The target is the Appr-1-p processing protein from Pseudomonadota.

Target sequence: MQLTIKEVSGDILLSQADLLAHGIAANDPFDSGLALALRERWPSLVKDYRHHTRSNAIEPGEIWVWAGINEGGGVRRIANLVTQDSIGQGPTAKPGKATLENVRHVLQNLARHVQQQGITSLALPRLATGVGGLTWDDVKPLIAQYLGGLDIPVVVYVTYQKGVAADEGLAN

Starting minibinder sequence: MRRLKAYHQFGDGPVQVLTLEFDDPFGSTVYELTVLERDDDGDLRVSDAFRAKSREAFERLVRRYE

The predicted pose of the binder on its target:
């Protein structure tokens, strides 16, 4: 059976997917949009990101997958997809705009990670269309191109609805 | 919801190992070994994670860390 990318509305933080993905800027402050919501829900995500980036600069086109201890003893995985550069220096640095080239690179790296690490399901938003400034009509075909051939469920959150659990088509 | 079926944590000091078996809500059983290390604040963080496709492969993986 060929799995189809499913589009849903809801709170991606409530997704039952094995891996959650979202777009960030290089040196992202995690202070707006989905990045802020993730920081509020899993504060250790940002702590671990800062720790990692002290020694390992992350550039546009690269990904970094955070794994953290979740309530109930399990592990939550979040793929941070660097679709944007940063503008400015120091504490006033702000996310720049995304590019389709960097979106392509992060999607390639994400698909590779899924295959190499045995990820069993994946959820992501309308990647790079918020702060990143890209048009969904340009990004959606890239998601289909790079993630549509994976042998796992892929769920795209086309509308964010805080606190609403989406129907992801889960097996019972 | 991911359903945790088994959980064991072992090791002492700065490195601990967590083993998990859970059912992915999309229908797969996952066997996962996670290496935890304490950071400078004393909090455990995930430093590595490995998965196996069968219980037998997983038991061999766990044995390497015992």
């Amino acid at each position: 059976m060929q799995l189809t990318i499913k589009e849903v509305s809801g709170d991606i933080l409530l997704s039952q997917a094995d891996l959650l993905a979202h777009g960030i800027a290089a040196n992202d402050p995690f202070d707006s949009g989905l990045a802020l919501a993730l920081r509020e829900r899993w504060p250790s995500l940002v702590k671990d990101y800062r720790h990692h980036t002290r020694s390992n600069a992350i550039e546009p086109g690269e990904i970094w997958v955070w794994a953290g201890i979740n309530e109930g003893g399990g592990v939550r995985r979040i793929a941070n997809l660097v679709t944007q550069d940063s503008i400015g220096q120091g504490p006033t640095a702000k996310p720049g705009k995304a590019t389709l080239e960097n979106v392509r690179h992060v999607l390639q790296n994400l698909a590779r990670h899924v295959q190499q690490q045995g990820i069993t399901s994946l959820a992501l938003p309308r990647l790079a269309t918020g702060v990143g400034g890209l048009t969904w009509d340009d990004v959606k075909p890239l998601i289909a191109q790079y993630l549509g051939g994976l042998d796992i469920p892929v769920v795209v959150y086309v509308t964010y609805q805080k606190g609403v659990a989406a129907d992801e088509g889960l097996a019972n | 919801m991911r359903r945790l079926k088994a959980y064991h944590q072992f090791g002492d000091g700065p490195v601990q190992v967590l083993t998990l078996e859970f059912d992915d809500p999309f229908g797969s059983t996952v066997y996962e070994l996670t290496v935890l290390e304490r950071d400078d604040d004393g909090d455990l963080r995930v430093s590595d994670a490995f998965r196996a496709k069968s219980r037998e492969a997983f038991e061999r993986l766990v044995r390497r860390y015992e």

All structures and binding changes described here are computed predictions for each variant, not measurements.

## Mutant 1: Phe26Asp+Glu66Arg

The binder's loop residue Phe26 rests against target Pro153, while Glu66, at the binder's C-terminus, makes no lasting contact. If we introduce Phe26Asp+Glu66Arg, what we see is much looser predicted binding, so the starting design remains the running best.

The mutant cannot be placed reliably on the target. Putting a charge where an aromatic ring covered a nonpolar surface is a plausible cause, although the two mutations are not separated.

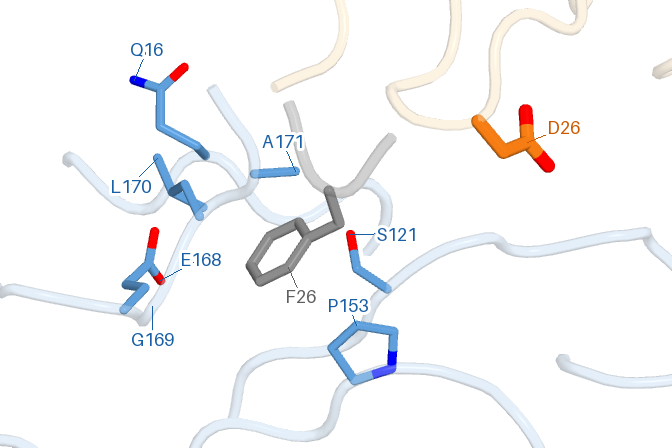
Phe26Asp is overlaid on the earlier pose near target Ser121, Pro153 and Leu170, with the old side chain gray, the new one orange and target residues blue. Throughout, dashed lines are the polar contacts of just the one model drawn; the description keeps to bonds found in a majority of the models.

## Mutant 2: Tyr7Arg

Tyr7, on the binder's first strand, lies against target Gly73. The Tyr7Arg form of the binder is predicted to grip the target far more tightly, and it becomes the running best.

Arg7 keeps that contact and adds a hydrogen bond to the Gly73 backbone. Glycine leaves its backbone accessible, which probably suits a long, flexible hydrogen bond donor.

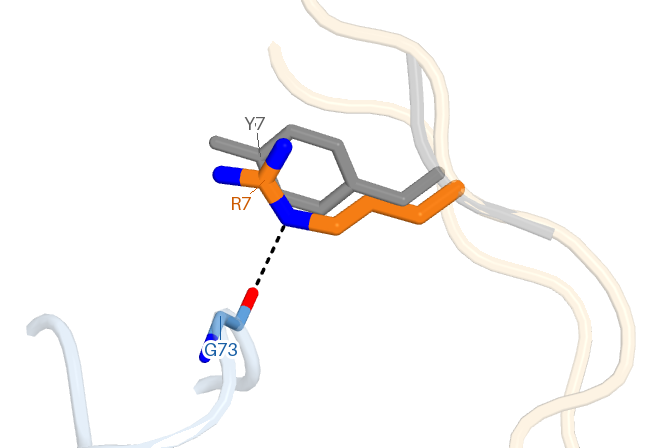
Tyr7Arg is shown beside target Gly73.

## Mutant 3: Asp24Asn

In the running best, Asp24 on the second strand touches target Thr120 and hydrogen bonds to it. The predicted affinity conferred by Asp24Asn trails that of the running best.

Asn24 stays against Thr120 but loses the hydrogen bond, and a new backbone bond between binder Met1 and target Leu170 does not compensate. The charged carboxylate is likely a better acceptor here than the similarly sized amide.

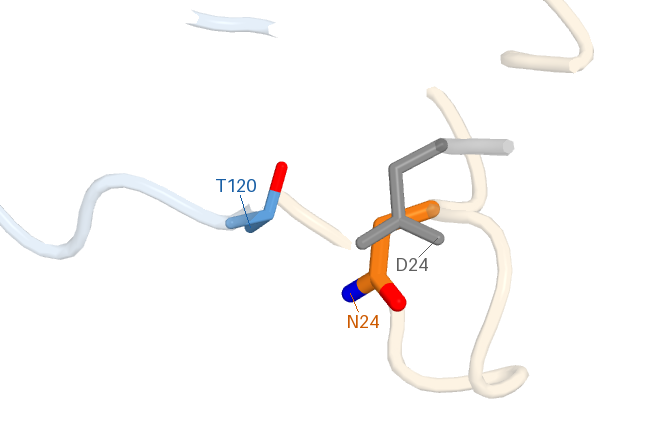
Asp24Asn is shown beside target Thr120.

## Mutant 4: Phe26Arg+Thr34Val

Binder Phe26 now covers target Ser121, Pro153 and Leu170, and Thr34, on the binder's third strand, leans on target Val75. With Phe26Arg+Thr34Val, we see looser predicted binding.

Arg26 finds no stable partner, and Val34 only grazes target Ile69 and Val75. Losing the ring's broad contact may be the main cost, though either mutation could contribute.

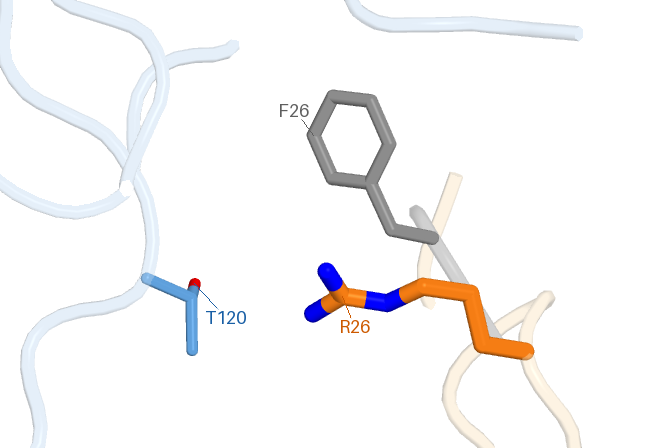
Phe26Arg is shown near target Thr120, with the old binder overlaid on the new pose.

## Mutant 5: Leu18Trp+Asp24Tyr

On the binder's second strand, Leu18 brushes target Gly73 and Val75, while Asp24 hydrogen bonds to target Thr120. The Leu18Trp+Asp24Tyr form is expected to grip the target far less tightly.

No dependable bound arrangement emerges. The bulky rings may crowd the interface, and tyrosine also removes the carboxylate that seemed useful in mutant 3.

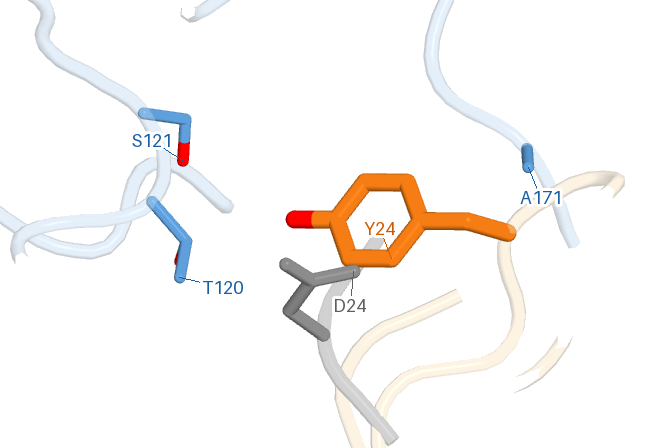
Asp24Tyr is overlaid on the earlier pose near target Thr120, Ser121 and Ala171.

## Mutant 6: Ala49Gln+Arg51Thr

Ala49, on the binder's fourth strand, lightly touches target Arg77 and Gln117. Nearby, binder Arg51 forms a salt bridge with target Asp18 and hydrogen bonds to the backbone of target Gly118, despite sitting close to the like charge of Arg77. The modelled affinity conferred by Ala49Gln+Arg51Thr falls far below that of the running best.

The binder's placement becomes uncertain. Threonine is short and neutral, so it probably cannot replace arginine's interactions, but Gln49 may also interfere.

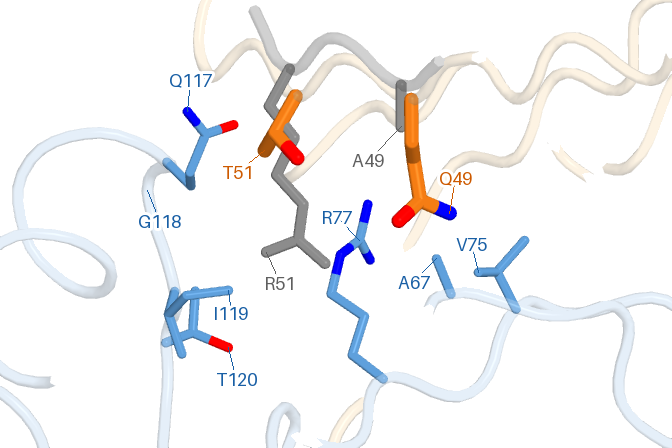
Ala49Gln+Arg51Thr is overlaid on the earlier pose near target Arg77, Gln117 and Gly118.

## Mutant 7: Glu32Leu+Arg51Lys

Glu32, on the binder's third strand, forms a salt bridge with target Arg77, while binder Arg51 pairs with target Asp18. Introducing Glu32Leu+Arg51Lys gives much looser predicted binding.

There is no trustworthy complex to inspect. Lysine keeps the positive charge but lacks arginine's hydrogen bonding geometry, and leucine removes an acid that may offset the repulsion between position 51 and target Arg77.

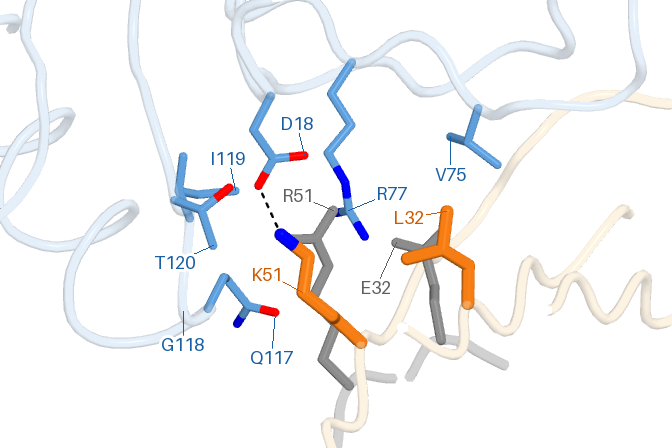
Glu32Leu+Arg51Lys is shown with target Asp18, Arg77 and Gly118.

## Mutant 8: Glu32Asp+Asp41Ser

Binder Glu32 pairs with target Arg77, and Asp41, in a binder loop, forms a salt bridge with target Lys47. The Glu32Asp+Asp41Ser form is predicted to hold the target far less tightly.

Asp32 still reaches Arg77, and binder Pro25 gains a contact with target Ala171, but Ser41 makes no lasting contact. The missing bridge to Lys47 is therefore the likelier cause.

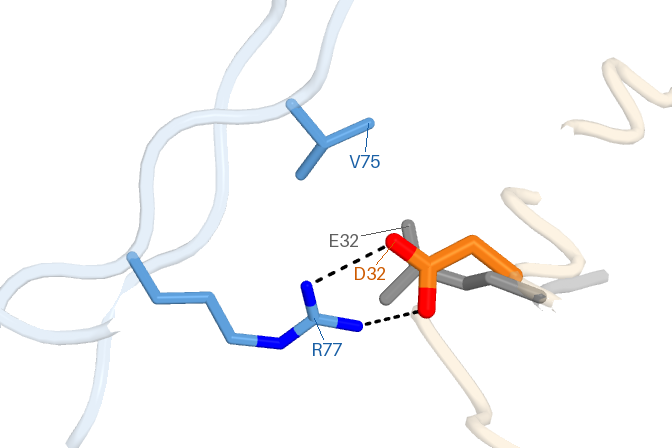
Glu32Asp is shown with target Val75 and Arg77.

## Mutant 9: Gln9Arg+Phe26Asn

Gln9, on the binder's first strand, has no regular partner, whereas binder Phe26 lies over target Ser121, Pro153 and Leu170. The computed affinity conferred by Gln9Arg+Phe26Asn trails that of the running best by a wide margin.

Neither new residue engages the target. Acidic, basic and neutral polar replacements of Phe26 have now all accompanied losses, suggesting a need for nonpolar bulk, although each came with another mutation.

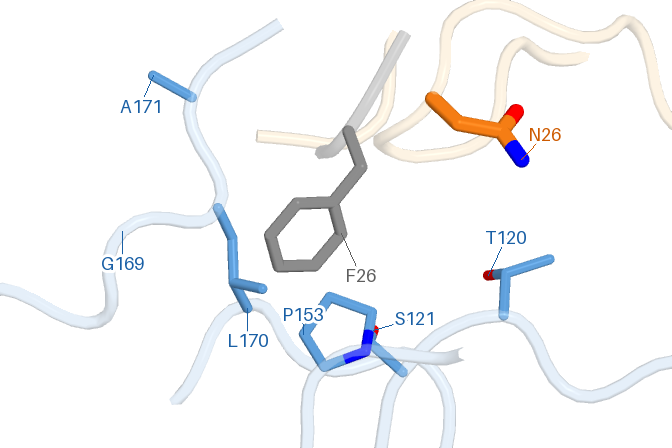
Phe26Asn is shown with target Ser121, Pro153 and Leu170.

## Mutant 10: Met1Leu+Arg2Gln

At the binder's N-terminus, Met1 skims target Gln16, Asn70 and Arg76, and Arg2 forms a salt bridge with target Asp18. If we introduce Met1Leu+Arg2Gln, we see tighter predicted binding, and both mutations join Tyr7Arg in the running best.

The Leu1 backbone hydrogen bonds to target Gln16, and Gln2 trades the salt bridge for a hydrogen bond to the backbone of target Leu170. The terminus may sit better this way, but this mutant alone cannot say which change matters.

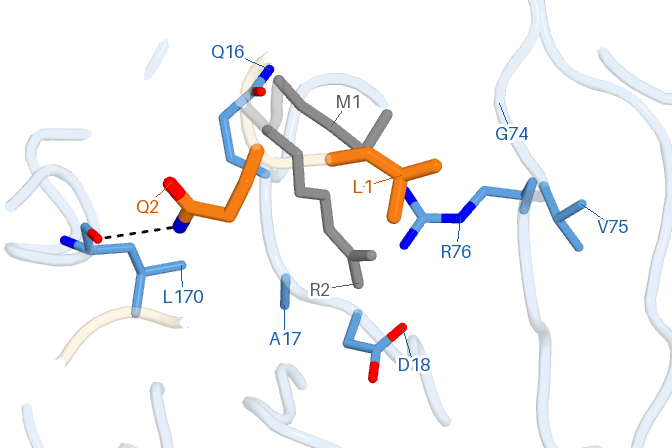
Met1Leu+Arg2Gln is shown near target Gln16, Asp18 and Leu170, with the old binder overlaid on the new pose.

## Mutant 11: Asp41Ala+Arg45Thr

Binder Asp41 and fourth-strand Arg45 form salt bridges with Lys47 and Asp48, respectively, on a target helix. The Asp41Ala+Arg45Thr form is modelled as gripping the target far less tightly.

Ala41 loses contact, and Thr45 only just reaches those helix residues. A new hydrogen bond from binder Arg3 to target Asn172 does not make up the difference. As in mutant 8, charge pairing with this helix appears important.

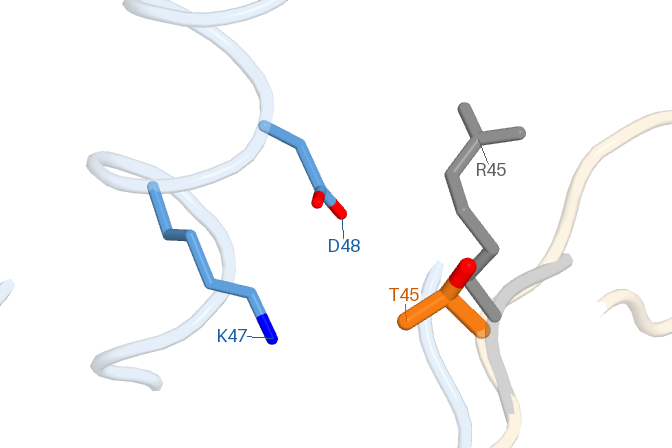
Arg45Thr is shown with target Lys47 and Asp48.

## Mutant 12: Leu1Val+Glu32His

Binder Leu1 bonds through its backbone to target Gln16, and binder Glu32 pairs with target Arg77. The expected affinity conferred by Leu1Val+Glu32His is far below that of the running best.

The mutant has no well-defined position on the target. Valine retains the backbone groups of leucine, so suspicion falls mainly on histidine, which offers Arg77 no negative charge.

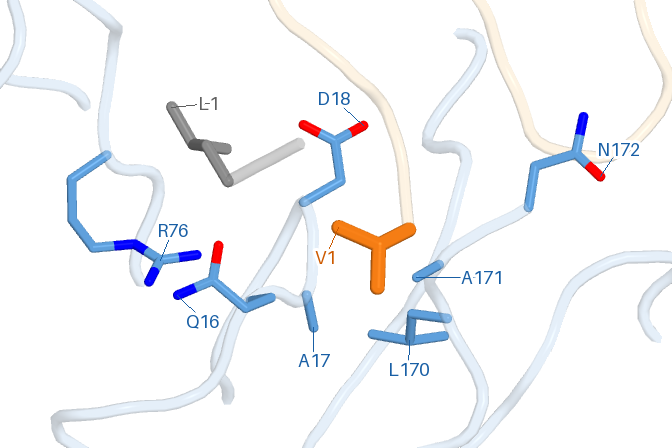
Leu1Val is overlaid on the earlier pose near target Gln16, Asp18 and Arg76.

## Mutant 13: Gln2Arg

Binder Gln2 hydrogen bonds to the backbone of target Leu170. If we introduce Gln2Arg, restoring the starting residue, predicted binding becomes much looser.

Arg2 again forms a salt bridge with target Asp18 in place of that hydrogen bond. This single change shows that glutamine is favored here. Perhaps securing the target's C-terminal tail is worth more than another charge at Asp18, which binder Arg51 already engages.

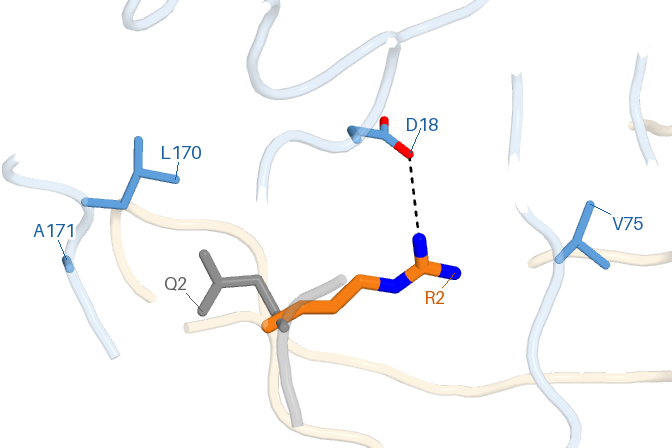
Gln2Arg is shown with target Asp18 and Leu170.

## Mutant 14: Leu1Phe+Glu32Asp

The backbone of binder Leu1 bonds to target Gln16, while binder Glu32 bridges to target Arg77. The Leu1Phe+Glu32Asp form is predicted to grip the target about as tightly, and the running best stays unchanged.

Both interactions survive. Binder Leu20 gains contact with target Val75, while binder Val46 loses contact with target Gly68. Charge seems to matter more than length at position 32, which also points to Asp41Ser as the problem in mutant 8.

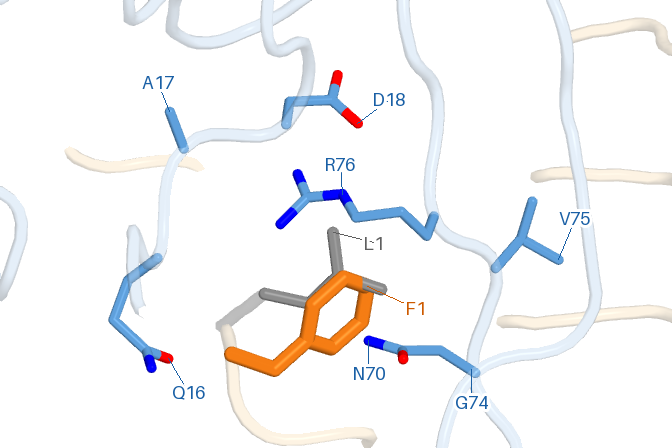
Leu1Phe is shown with target Gln16, Asn70 and Arg76.

## Mutant 15: Thr34Val+Lys53Arg

Binder Thr34 now only grazes target Val75, and Lys53, in a binder loop, has no consistent partner. The predicted affinity conferred by Thr34Val+Lys53Arg exceeds that of the running best, so both mutations are carried forward.

Val34 still only brushes Val75, and Arg53 lightly touches target Thr120. Elsewhere, binder Phe26 and Val46 gain contacts with target Leu3 and Ile69, respectively, while binder Leu20 leaves target Gly74. The faint direct contacts do not explain the gain, which may reflect a subtle reseating, and neither mutation can be credited alone.

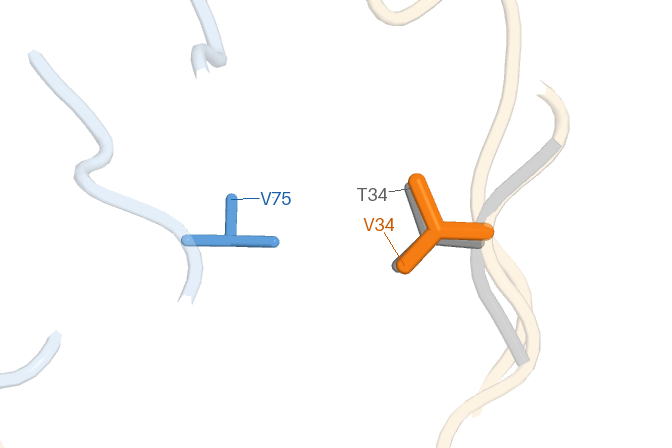
Thr34Val is shown beside target Val75.

## Mutant 16: Pro25Leu

The binder's loop residue Pro25 nestles against target Thr120 and Pro153. With Pro25Leu, we see much looser modelled binding.

Leu25 touches target Pro153 and Leu170, but binder Phe26 loses target Leu3 and Pro153, and binder Leu4 loses target Gly74. Proline restricts the backbone, so it probably holds the loop in a shape that presents the neighboring ring.

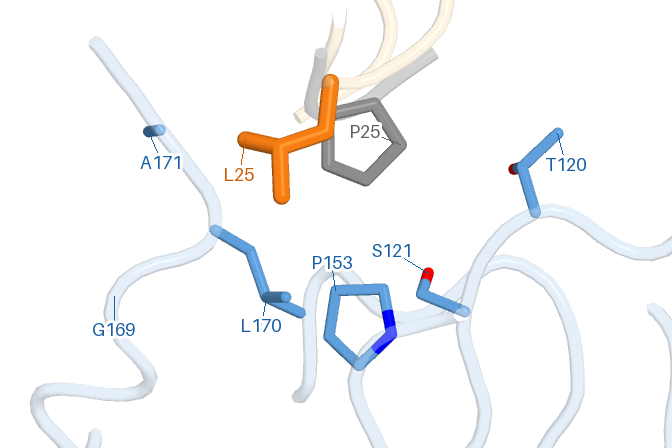
Pro25Leu is shown with target Thr120, Pro153 and Leu170.

## Mutant 17: Leu1Met

Binder Leu1 now rests on target Asn70 and Arg76 as well as bonding to target Gln16. The Leu1Met form is expected to grip the target about as tightly, and the running best keeps Leu1.

Met1 makes only glancing contact with target Gln16 and Ala17. The leucine's contacts thus seem dispensable, which fits Arg2Gln being the main contributor in mutant 10, although closer packing of binder Val34 on target Val75 may compensate here.

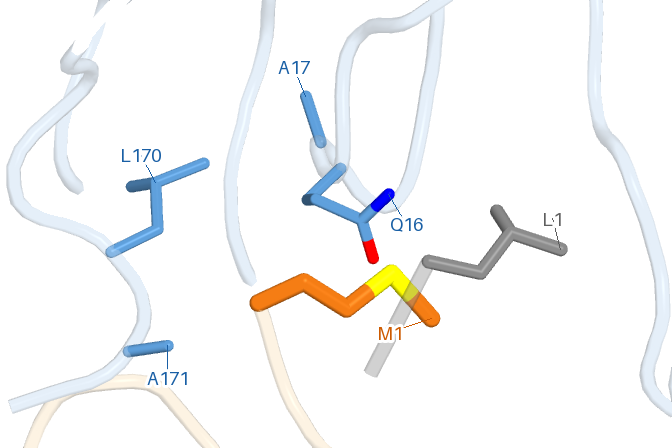
Leu1Met is shown near target Gln16 and Ala17, with the old binder overlaid on the new pose.

## Mutant 18: Phe22Tyr

Phe22, on the binder's second strand, makes marginal contact with target Thr120. The computed affinity conferred by Phe22Tyr trails that of the running best.

Tyr22 meets target Gly74 and hydrogen bonds to the backbone of target Val75, and the binder shifts. Its Gln2 bonds to the Gly74 backbone, and its Phe26 picks up target Leu170 and Ala171. However, binder Leu1 and Arg7 lose their hydrogen bonds to target Gln16 and Gly73, and binder Leu4 comes off Gly74. Satisfying the added hydroxyl apparently costs more than it returns.

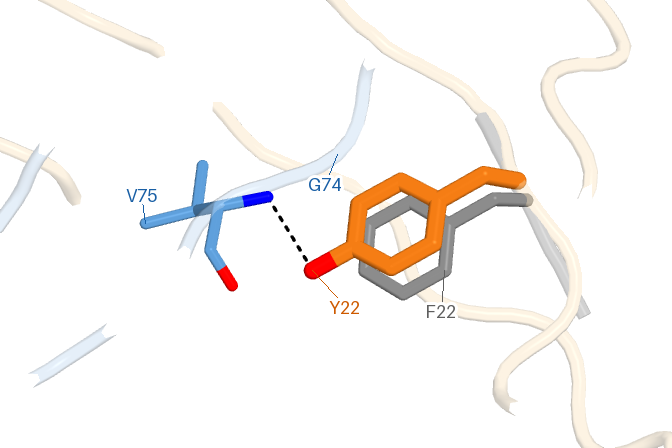
Phe22Tyr is shown near target Gly74 and Val75, with the old binder overlaid on the new pose.

## Mutant 19: Glu32Trp+Arg51Val

Binder Glu32 pairs with target Arg77, and binder Arg51 engages target Asp18 and Gly118. If we introduce Glu32Trp+Arg51Val, what we see is much looser predicted binding.

No reliable complex results. Neither replacement can form a salt bridge, and nonpolar side chains are probably a poor match for this charged patch.

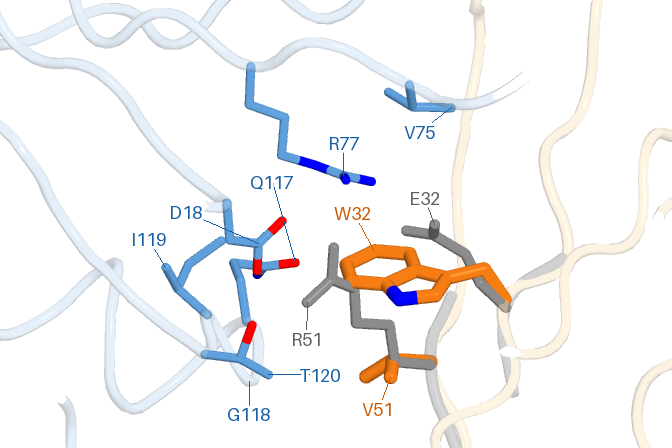
Glu32Trp+Arg51Val is overlaid on the earlier pose near target Asp18, Arg77 and Gly118.

## What the predictions favor

The best design overall is mutant 15, which carries Met1Leu+Arg2Gln+Tyr7Arg+Thr34Val+Lys53Arg and is predicted to bind far more tightly than the start.

Final sequence: LQRLKARHQFGDGPVQVLTLEFDDPFGSTVYELVVLERDDDGDLRVSDAFRARSREAFERLVRRYE

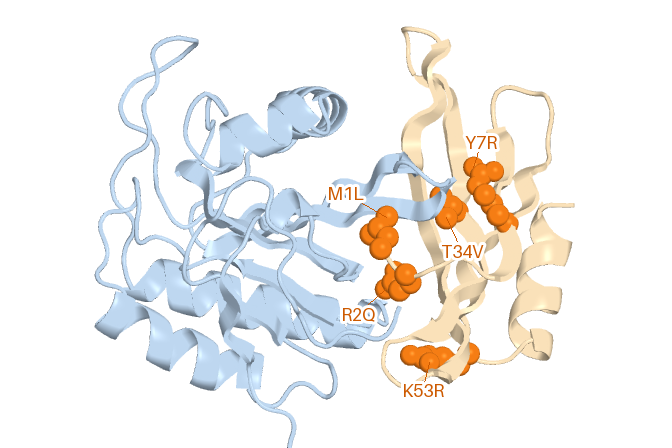
The whole final complex is shown with the target pale blue, the binder pale orange and the side chains that differ from the start as orange spheres.

The predictions favor hydrogen bond donors that reach the backbone of target loops. The clearest cases, each tested singly, are binder Arg7, directed at target Gly73, and binder Gln2, whose bond to target Leu170 appears on its introduction but is not a steady feature of the final complex.

They also favor matched charges: an acid at binder position 32 for target Arg77, arginine at 51 for target Asp18 and Gly118, and the binder's Asp39, Asp41 and Asp43 around target Lys47, of which only Asp41 is varied here. Aspartate is preferred at binder position 24, beside target Thr120.

For packing, they favor a rigid Pro25 and an aromatic Phe26 on the binder, facing target Pro153. Binder Leu4 on target Gly73 and Gly74, and binder Leu36 and Val46 along the target strand from Ala67 to Ile69, add nonpolar contacts that remain untested. Binder position 1 appears to tolerate several large nonpolar residues, while Val34 and Arg53 are supported only as a pair.

The predictions argue against removing the binder's charges at 32, 41 or 51, making 26 polar, replacing Pro25 with leucine, or adding a hydroxyl at 22. They also disfavor arginine at position 2, even though it forms a salt bridge.